Nanobody design against molybdopterin synthase sulfur carrier subunit

The target was the molybdopterin synthase sulfur carrier subunit of Caldisericum exile, possibly a single domain of it: MIKVLFFGEVKRILNKDFIEFDFTGSLSALKNELANTFPEVASVLNTCAFAVNKEYKTLNYELKGNEEVAIIPPVGGG

The starting nanobody, numbered sequentially rather than by an antibody scheme, was: DVQLQASGGGSVQAGGSLRLSCVASQNISDFSILGWYRQVPGSQRERVALIDNDGPLYAGSVEGRFTISRDNAKNSIYLQMNNLKPEDSAVYYCRAGSNEAYWGQGTQVTVSS

Folding the sequences together gives this model.
């Protein structure tokens, strides 16, 4: 079970603080799954940083399970 | 493999109501995410409504007019659509799943002014 936290523009568009997934795979795969679930933020997700348990990771990072993933959009971009 | 069967679409005048249904081949309680999406030909699918453990979440364009619900005993997901507008015309698809999503075949909704 992965907890995905939404911030900034993503949180605003979705009007949602978090979602929980039974998910396995890379952060790249998680980003694609989020884009499929919430097409309205698909392009914003491409600009976001991803943090796992409060540490920034690259999209190649493989999720271990029971992790917290923060979706952090850049400031000011549109 | 999970199969979803969508129904309840049709033609209605603006201001009217429709209720969409989606029956799953297995217990819908097994899915962390259930939803309704819609698509106009040539466009990307748009999220209409989603249910997770925290309850329903709606697209802004339908909030206050549409209600998503589930009936676990009937393995069914519903979308009650009230005060329909011509811009709501689309094929509506139900969805189940979070890691790999399963999709219904679609049901056409057509709203005339």
């Amino acid at each position: 079970m992965i907890k995905v936290l939404f911030f900034g523009e993503v949180k605003r568009i979705l009007n949602k603080d978090f979602i929980e997934f039974d998910f396995t795979g890379s952060l790249s795969a998680l980003k694609n799954e989020l884009a499929n679930t919430f097409p309205e933020v698909a392009s914003v997700l491409n600009t976001c940083a991803f943090a796992v348990n409060k540490e920034y990771k690259t999209l190649n990072y493989e999720l271990k399970g029971n992790e917290e993933v923060a979706i952090i959009p850049p400031v000011g971009g549109g | 493999d999970v199969q979803l069967q969508a129904s309840g679409g049709g033609s209605v005048q603006a201001g009217g109501s429709l209720r969409l249904s989606c029956v799953a081949s297995q217990n819908i309680s097994d899915f962390s995410i259930l939803g309704w999406y819609r698509q106009v030909p040539g466009s990307q699918r748009e999220r209409v409504a989603l249910i997770d453990n925290d309850g329903p979440l709606y697209a802004g364009s339908v909030e206050g007019r549409f209600t998503i619900s589930r009936d676990n005993a009937k393995n069914s997901i519903y979308l009650q659509m009230n005060n329909l507008k011509p811009e709501d015309s689309a094929v509506y698809y139900c969805r189940a799943g979070s890691n790999e999503a399963y999709w219904g075949q679609g049901t056409q909704v057509t709203v005339s002014s």

All structures and effects on binding here were computed, so they are informed guesses rather than measurements.

Round 1 made Asp52→Trp in the binder's CDR2 and Arg95→Ser in CDR3. Asp52 had formed a salt bridge with target Lys16, while Arg95 had paired with target Glu33 and hydrogen-bonded to Thr37 and the Asn36 backbone on a target helix. With these substitutions, the binder likely ranked far below the starting design. No reliable pose emerged. Losing both charge pairs was a plausible cause, though neither substitution was isolated.

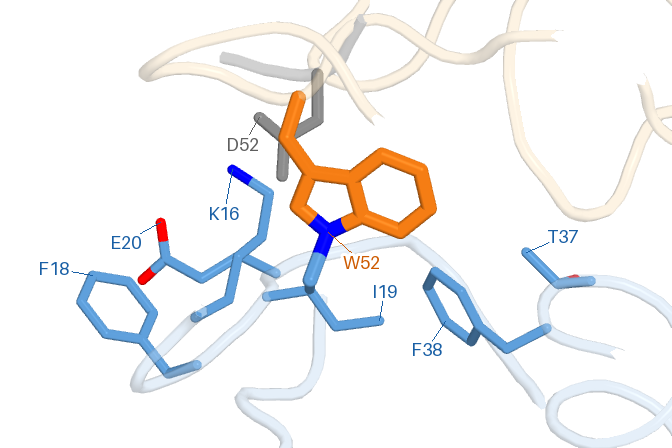
Asp52→Trp, with the old side chain in gray, the new one in orange, and target residues including Lys16, Ile19 and Phe38 in blue. Only one of the repeated predictions is pictured each time, with dashes for its possible hydrogen bonds; the text goes by what most predictions agree on, which may be fewer bonds.

Round 2 made Ile33→Thr in CDR1, where the isoleucine had rested against the target strand residues Ile19 and Phe21. Following this substitution, the complex showed severely impaired predicted binding. The binder could not be placed with confidence. Threonine is smaller and more polar, and probably covered this hydrophobic patch poorly.

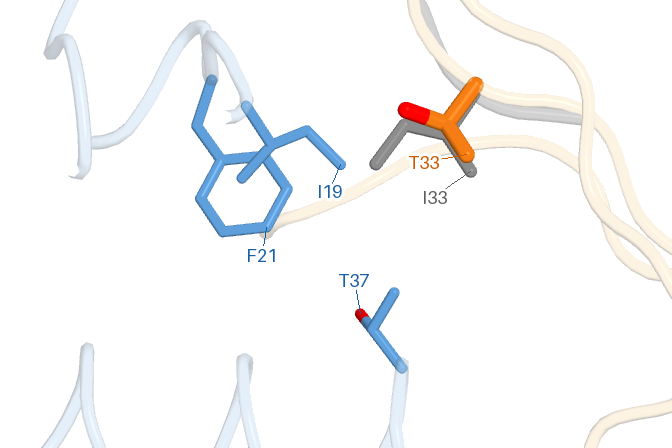
Ile33→Thr, laid onto the earlier pose, with target Ile19, Phe21 and Thr37.

Round 3 combined Ser32→Ala in CDR1, Leu57→Pro in CDR2 and Asn99→Leu in CDR3. Ser32 had grazed target Glu20, Leu57 had lain against target Lys16, and Asn99 had touched target Phe23 and hydrogen-bonded to the Thr24 backbone. The substitutions sharply reduced predicted affinity. The pose was uncertain. Proline may have distorted CDR2, and a leucine side chain cannot replace asparagine's hydrogen bond, but the effects could not be separated.

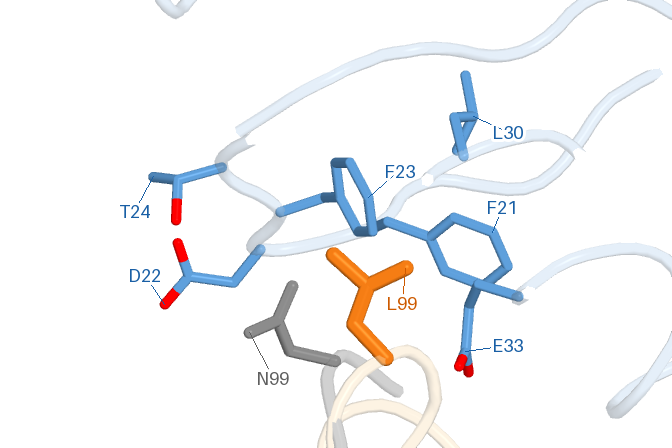
Asn99→Leu, laid onto the earlier pose, near target Asp22, Phe23 and Thr24.

Round 4 changed CDR2 with Leu50→Val, Asp52→Asn and Asp54→Gly. The old residues had contacted target Phe38, Lys16 and Phe18, respectively. With these changes, the binder likely ranked below the starting design, still the current lead. Val50 kept target Phe38, Asn52 hydrogen-bonded to the target Glu20 backbone, and Gly54 had no stable partner. Binder Leu57 gained target Phe38, but packing between Ile33 and target Ile19, and between Arg95 and target Thr37, disappeared. The gains apparently did not make up for the lost packing and Lys16 salt bridge.

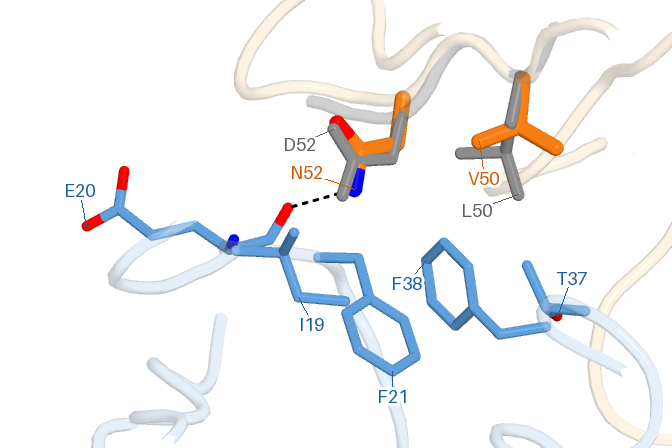
Asp52→Asn and Leu50→Val, with the old binder laid onto the new pose, near target Ile19, Glu20 and Phe38.

Round 5 paired Leu57→Ile with Ser98→Gly in CDR3. Leu57 had touched target Lys16, and Ser98 target Phe21. Following these substitutions, the complex showed impaired binding in the prediction. Ile57 reached target Lys16 and Phe38, and binder Asp54 gained a salt bridge to that lysine, but Gly98 only brushed target Asp22 and Glu33. Lost packing or a more flexible CDR3 may have outweighed the additions.

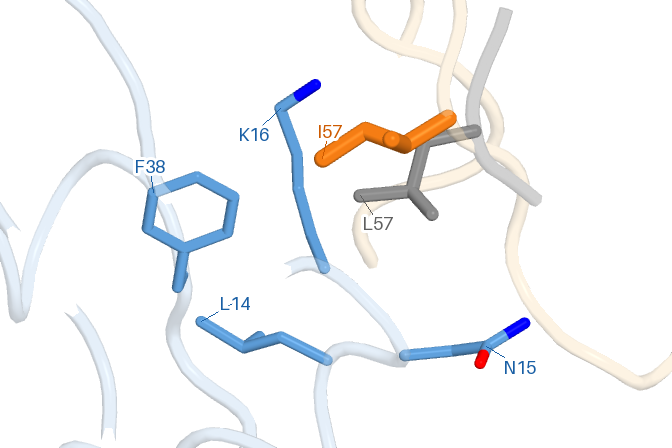
Leu57→Ile beside target Leu14, Asn15, Lys16 and Phe38.

Round 6 introduced Asp30→Arg in CDR1 and Asn53→Arg in CDR2. Asp30 had made no lasting target contact, and Asn53 had only just reached target Glu20. The substitutions enhanced predicted affinity, and both were carried forward in the current lead. Arg53 formed a salt bridge with target Glu20, Arg30 stayed unengaged, and Asn99 lost its bond to the target Thr24 backbone. The new charge pair on an acidic stretch was the likeliest explanation, although a more positive binder overall could also have helped.

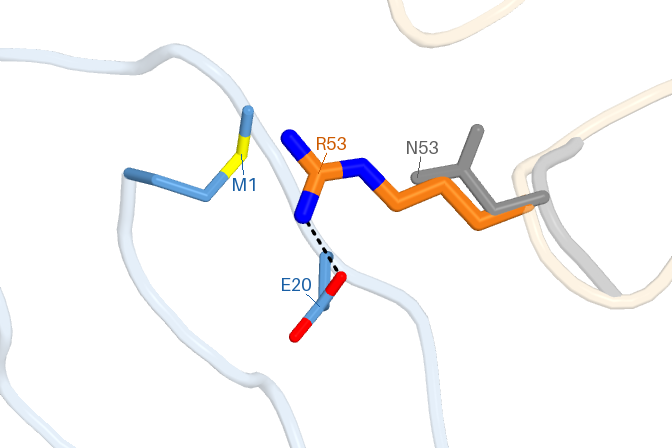
Asn53→Arg with target Met1 and Glu20.

Round 7 tried Ile33→Tyr and Leu57→Ile. Ile33 had sat against target Ile19 and Phe21, and Leu57 against target Lys16. With this pair, the binder likely ranked far below the current lead. No dependable pose was found. Since Ile57 had allowed a defined pose in round 5, suspicion fell on the tyrosine, which may have been too bulky here.

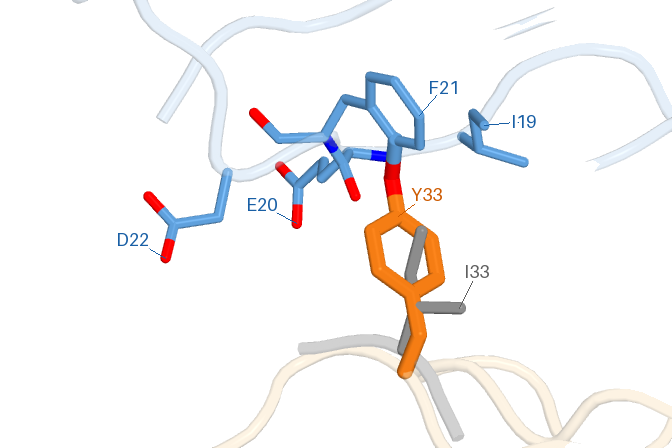
Ile33→Tyr with target Ile19, Glu20, Phe21 and Asp22.

Round 8 combined Ile33→Leu, Asp52→Ala and, in CDR3, Gly97→Ser. Ile33 had contacted target Ile19 and Phe21, Asp52 had paired with target Lys16 and touched Ile19, and Gly97 had lacked a steady partner. Following these substitutions, the complex showed improved predicted binding, and the variant became the current lead. Leu33 lay against target Phe21 and Glu33, Ala52 kept target Ile19, and Ser97 hydrogen-bonded to target Glu33. Binder Ser32 gained target Phe21 and Asp22, including a backbone hydrogen bond, while Ser98 lost its hold on them and Arg95 stopped packing against target Thr37. A better fit of CDR1 and the added serine bond may together have offset the lost salt bridge.

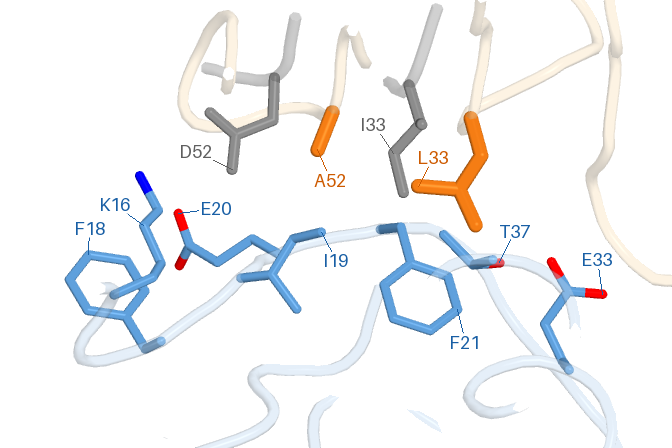
Ile33→Leu and Asp52→Ala near target Lys16, Ile19, Phe21 and Glu33.

Round 9 made Asn99→Tyr. In the current lead, Asn99 had touched the target loop at Phe23 and Thr24, hydrogen-bonding to the threonine's backbone and side chain. The substitution was about neutral for predicted affinity and was not kept. Tyr99 spread across target Asp22, Phe23 and Thr24 without those bonds. Among other shifts, Ser98 gained a bond to target Asp22 and Ser97 lost its bond to target Glu33. Broader packing seemingly balanced the lost polar contacts.

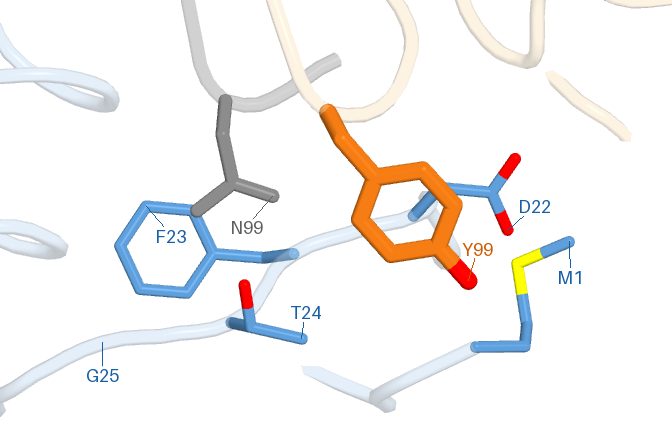
Asn99→Tyr near target Asp22, Phe23 and Thr24.

Round 10 made Ser32→Tyr and Arg95→Leu. Ser32 had fitted against target Phe21 and Asp22, bonding to the latter's backbone, and Arg95 had engaged target Glu33, Asn36 and Thr37. With both substitutions, the binder likely fell far below the current lead. Its placement was unresolved. Tyrosine may have crowded a tight site, while leucine could supply none of arginine's polar interactions.

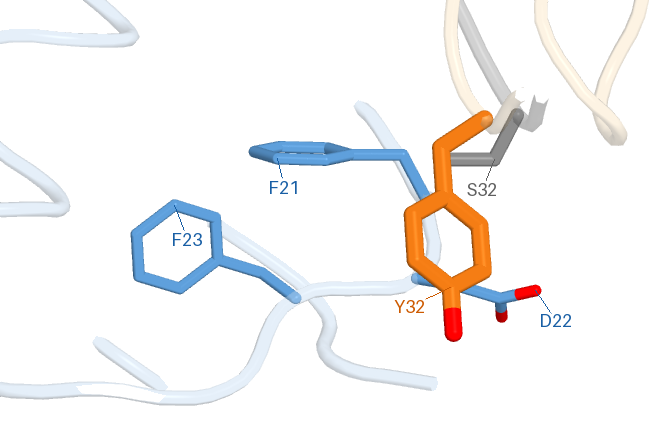
Ser32→Tyr, laid onto the earlier pose, with target Phe21, Asp22 and Phe23.

Round 11 made Gly55→Asp at a CDR2 position with no consistent target contact. Following the substitution, the complex showed improved computed binding, and Asp55 joined the current lead. It formed a salt bridge with target Lys16, while binder Asp54 lost both its contact with target Phe18 and its closeness to the like-charged target Glu20. The gain probably came from giving the lysine an acidic partner again, perhaps aided by reduced repulsion.

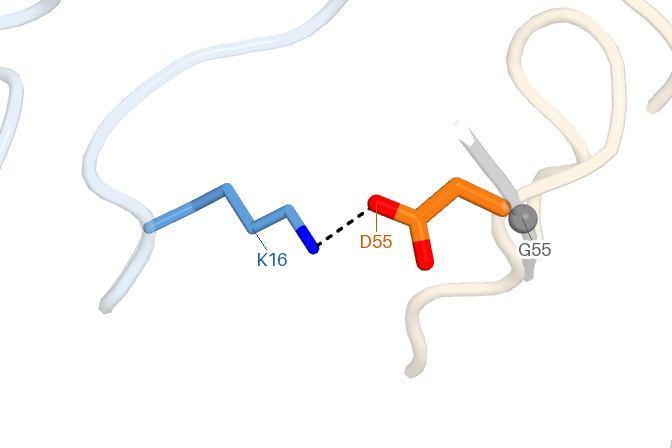
Gly55→Asp with target Lys16.

Round 12 tried Arg53→His. By then Arg53 lay against target Met1, Glu20 and Phe21, and its salt bridge had moved to target Asp22. The substitution left predicted affinity about the same, and Arg53 was retained. His53 touched only target Met1, and Asn99 lost packing against target Thr24. The contacts did not explain this tolerance, which suggested that the salt bridge was dispensable in this design.

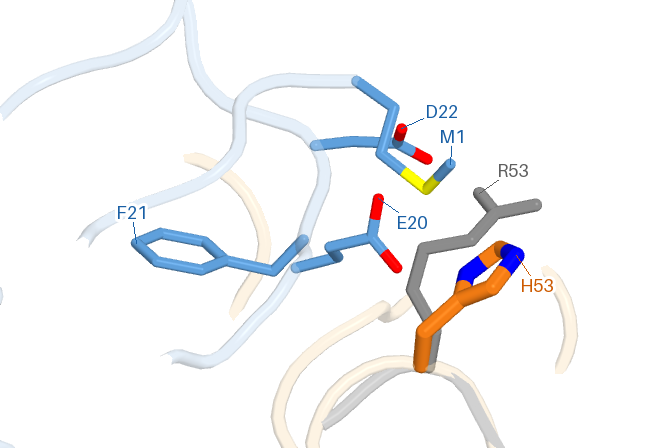
Arg53→His with target Met1, Glu20, Phe21 and Asp22.

Round 13 made Arg95→Leu alone. Arg95 had formed a salt bridge with target Glu33, touched Asn36 and hydrogen-bonded to Thr37. With leucine there, the binder likely ranked far below the current lead, and no trustworthy pose was obtained. This isolated position 95 and implied that arginine's charge and reach anchored the binder to the target helix, consistent with rounds 1 and 10.

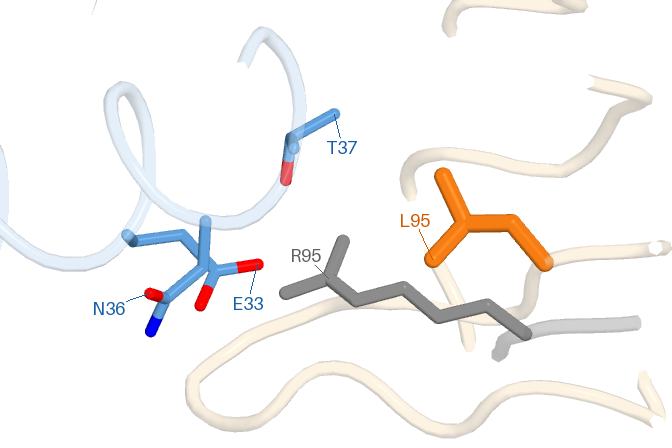
Arg95→Leu with target Glu33, Asn36 and Thr37.

Round 14 combined Leu50→His, Arg95→His and Asn99→Arg. Leu50 had rested on target Thr37 and Phe38, Arg95 had held the target helix, and Asn99 had engaged target Phe23 and Thr24. Following these substitutions, the complex showed greatly impaired predicted binding. Its geometry was uncertain. Histidine, shorter and mostly uncharged, probably could not stand in for Arg95, though the other changes may have contributed.

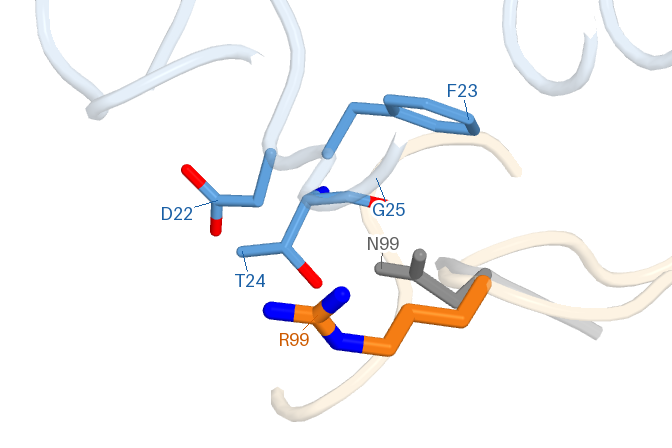
Asn99→Arg, laid onto the earlier pose, with target Asp22, Phe23, Thr24 and Gly25.

Round 15 made Ser32→Arg, replacing the serine that touched target Phe21 and Asp22 and bonded to the Asp22 backbone. The substitution strongly reduced predicted affinity. Arg32 kept those contacts and added target Phe23, and binder Leu33 and Leu57 also gained packing. However, Ala52 lost target Ile19, Arg53 its salt bridge to target Asp22, and Asn99 its bond to the target Thr24 backbone. The long side chain may have been accommodated only by unsettling the wider interface.

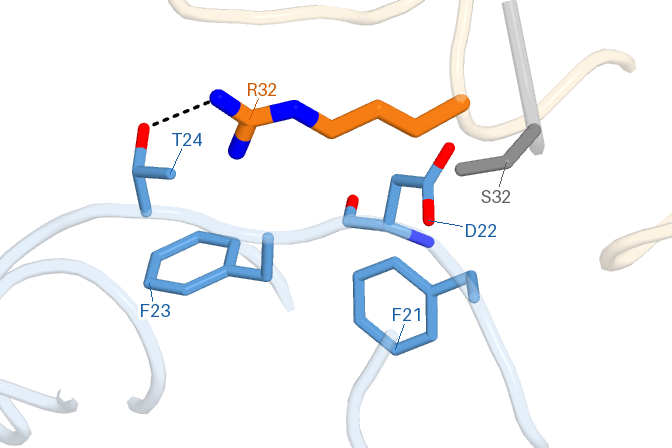
Ser32→Arg with target Phe21, Asp22, Phe23 and Thr24.

Round 16 made Leu33→Met, Ala52→Tyr and Asp55→Leu. Leu33 had touched target Phe21 and Glu33, Ala52 had touched target Ile19, and Asp55 had paired with target Lys16. With these substitutions, the binder likely ranked far below the current lead. Met33 met target Phe21 and Thr37, and Tyr52 kept target Ile19 while hydrogen-bonding to Lys16. Leu55 found no stable partner, and Arg53 lost its bridge to target Asp22. Undoing the charge pair from round 11 probably hurt, and added bulk may have too.

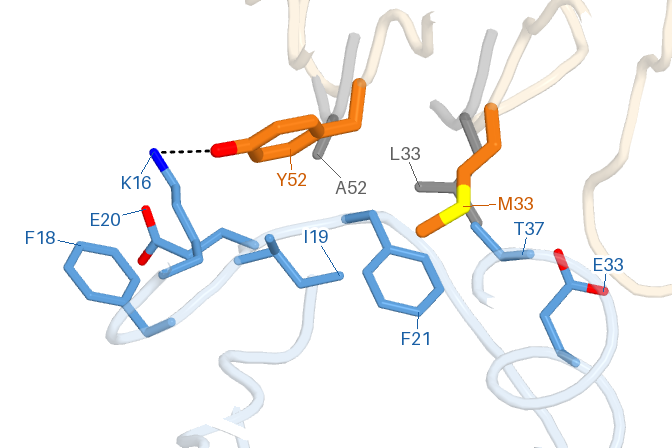
Leu33→Met and Ala52→Tyr near target Lys16, Ile19, Phe21 and Thr37.

Round 17 made Ser98→Met, where the serine had only skimmed target Asp22 and Phe23. Following the substitution, the complex showed essentially unchanged predicted binding, and the current lead stood. Met98 lay against target Asp22, where a nonpolar side chain presumably had little to gain.

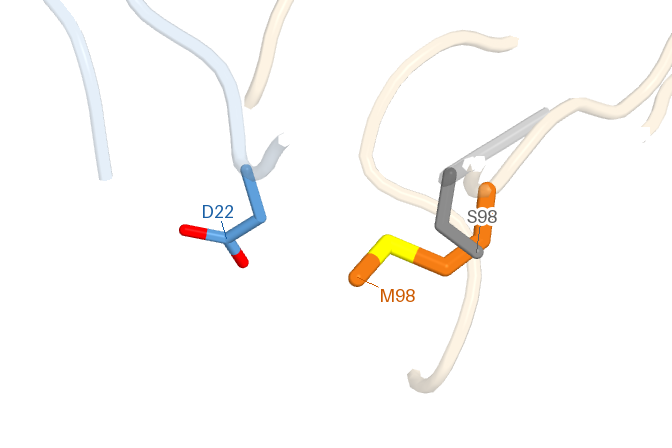
Ser98→Met with target Asp22.

The best design overall came from round 11 and was predicted to bind far better than the start. It carried Asp30→Arg, Ile33→Leu, Asp52→Ala, Asn53→Arg, Gly55→Asp and Gly97→Ser, and its interface was modelled with confidence.

Its sequence was: DVQLQASGGGSVQAGGSLRLSCVASQNISRFSLLGWYRQVPGSQRERVALIARDDPLYAGSVEGRFTISRDNAKNSIYLQMNNLKPEDSAVYYCRASSNEAYWGQGTQVTVSS

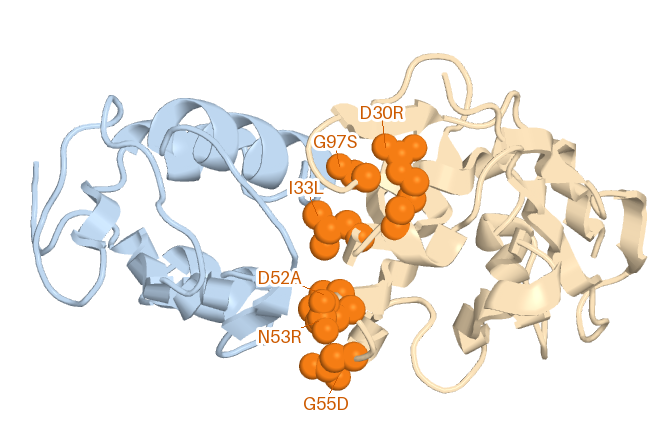
The whole final complex, with the target in pale blue, the binder in pale orange and the side chains that differ from the start as orange spheres.

The predictions favored a binder that covered the target's hydrophobic residues with modest side chains and paired with the charges around them. The clearest preference was for arginine at binder position 95, facing target Glu33 and Thr37, with Ser97 also bonding to that glutamate. Position 33 suited leucine or isoleucine against target Phe21, and position 32 a small serine beside target Asp22. An aspartate at 55 was favored opposite target Lys16.

In the favored design, binder Ala52 covered target Ile19, and Leu50 and Leu57 covered target Phe38. Framework Tyr37 contacted target Thr37 and Pro39, and framework Arg47 paired with target Glu40, though neither was varied. There was latitude at binder positions 53 (arginine or histidine), 98 (serine or methionine) and 99 (asparagine or tyrosine). The predictions argued against replacing Arg95, placing a large residue at 32 or putting threonine at 33. Tyrosine at 33 and bulky aromatics at 52 also looked unfavorable, but were seen only alongside other substitutions.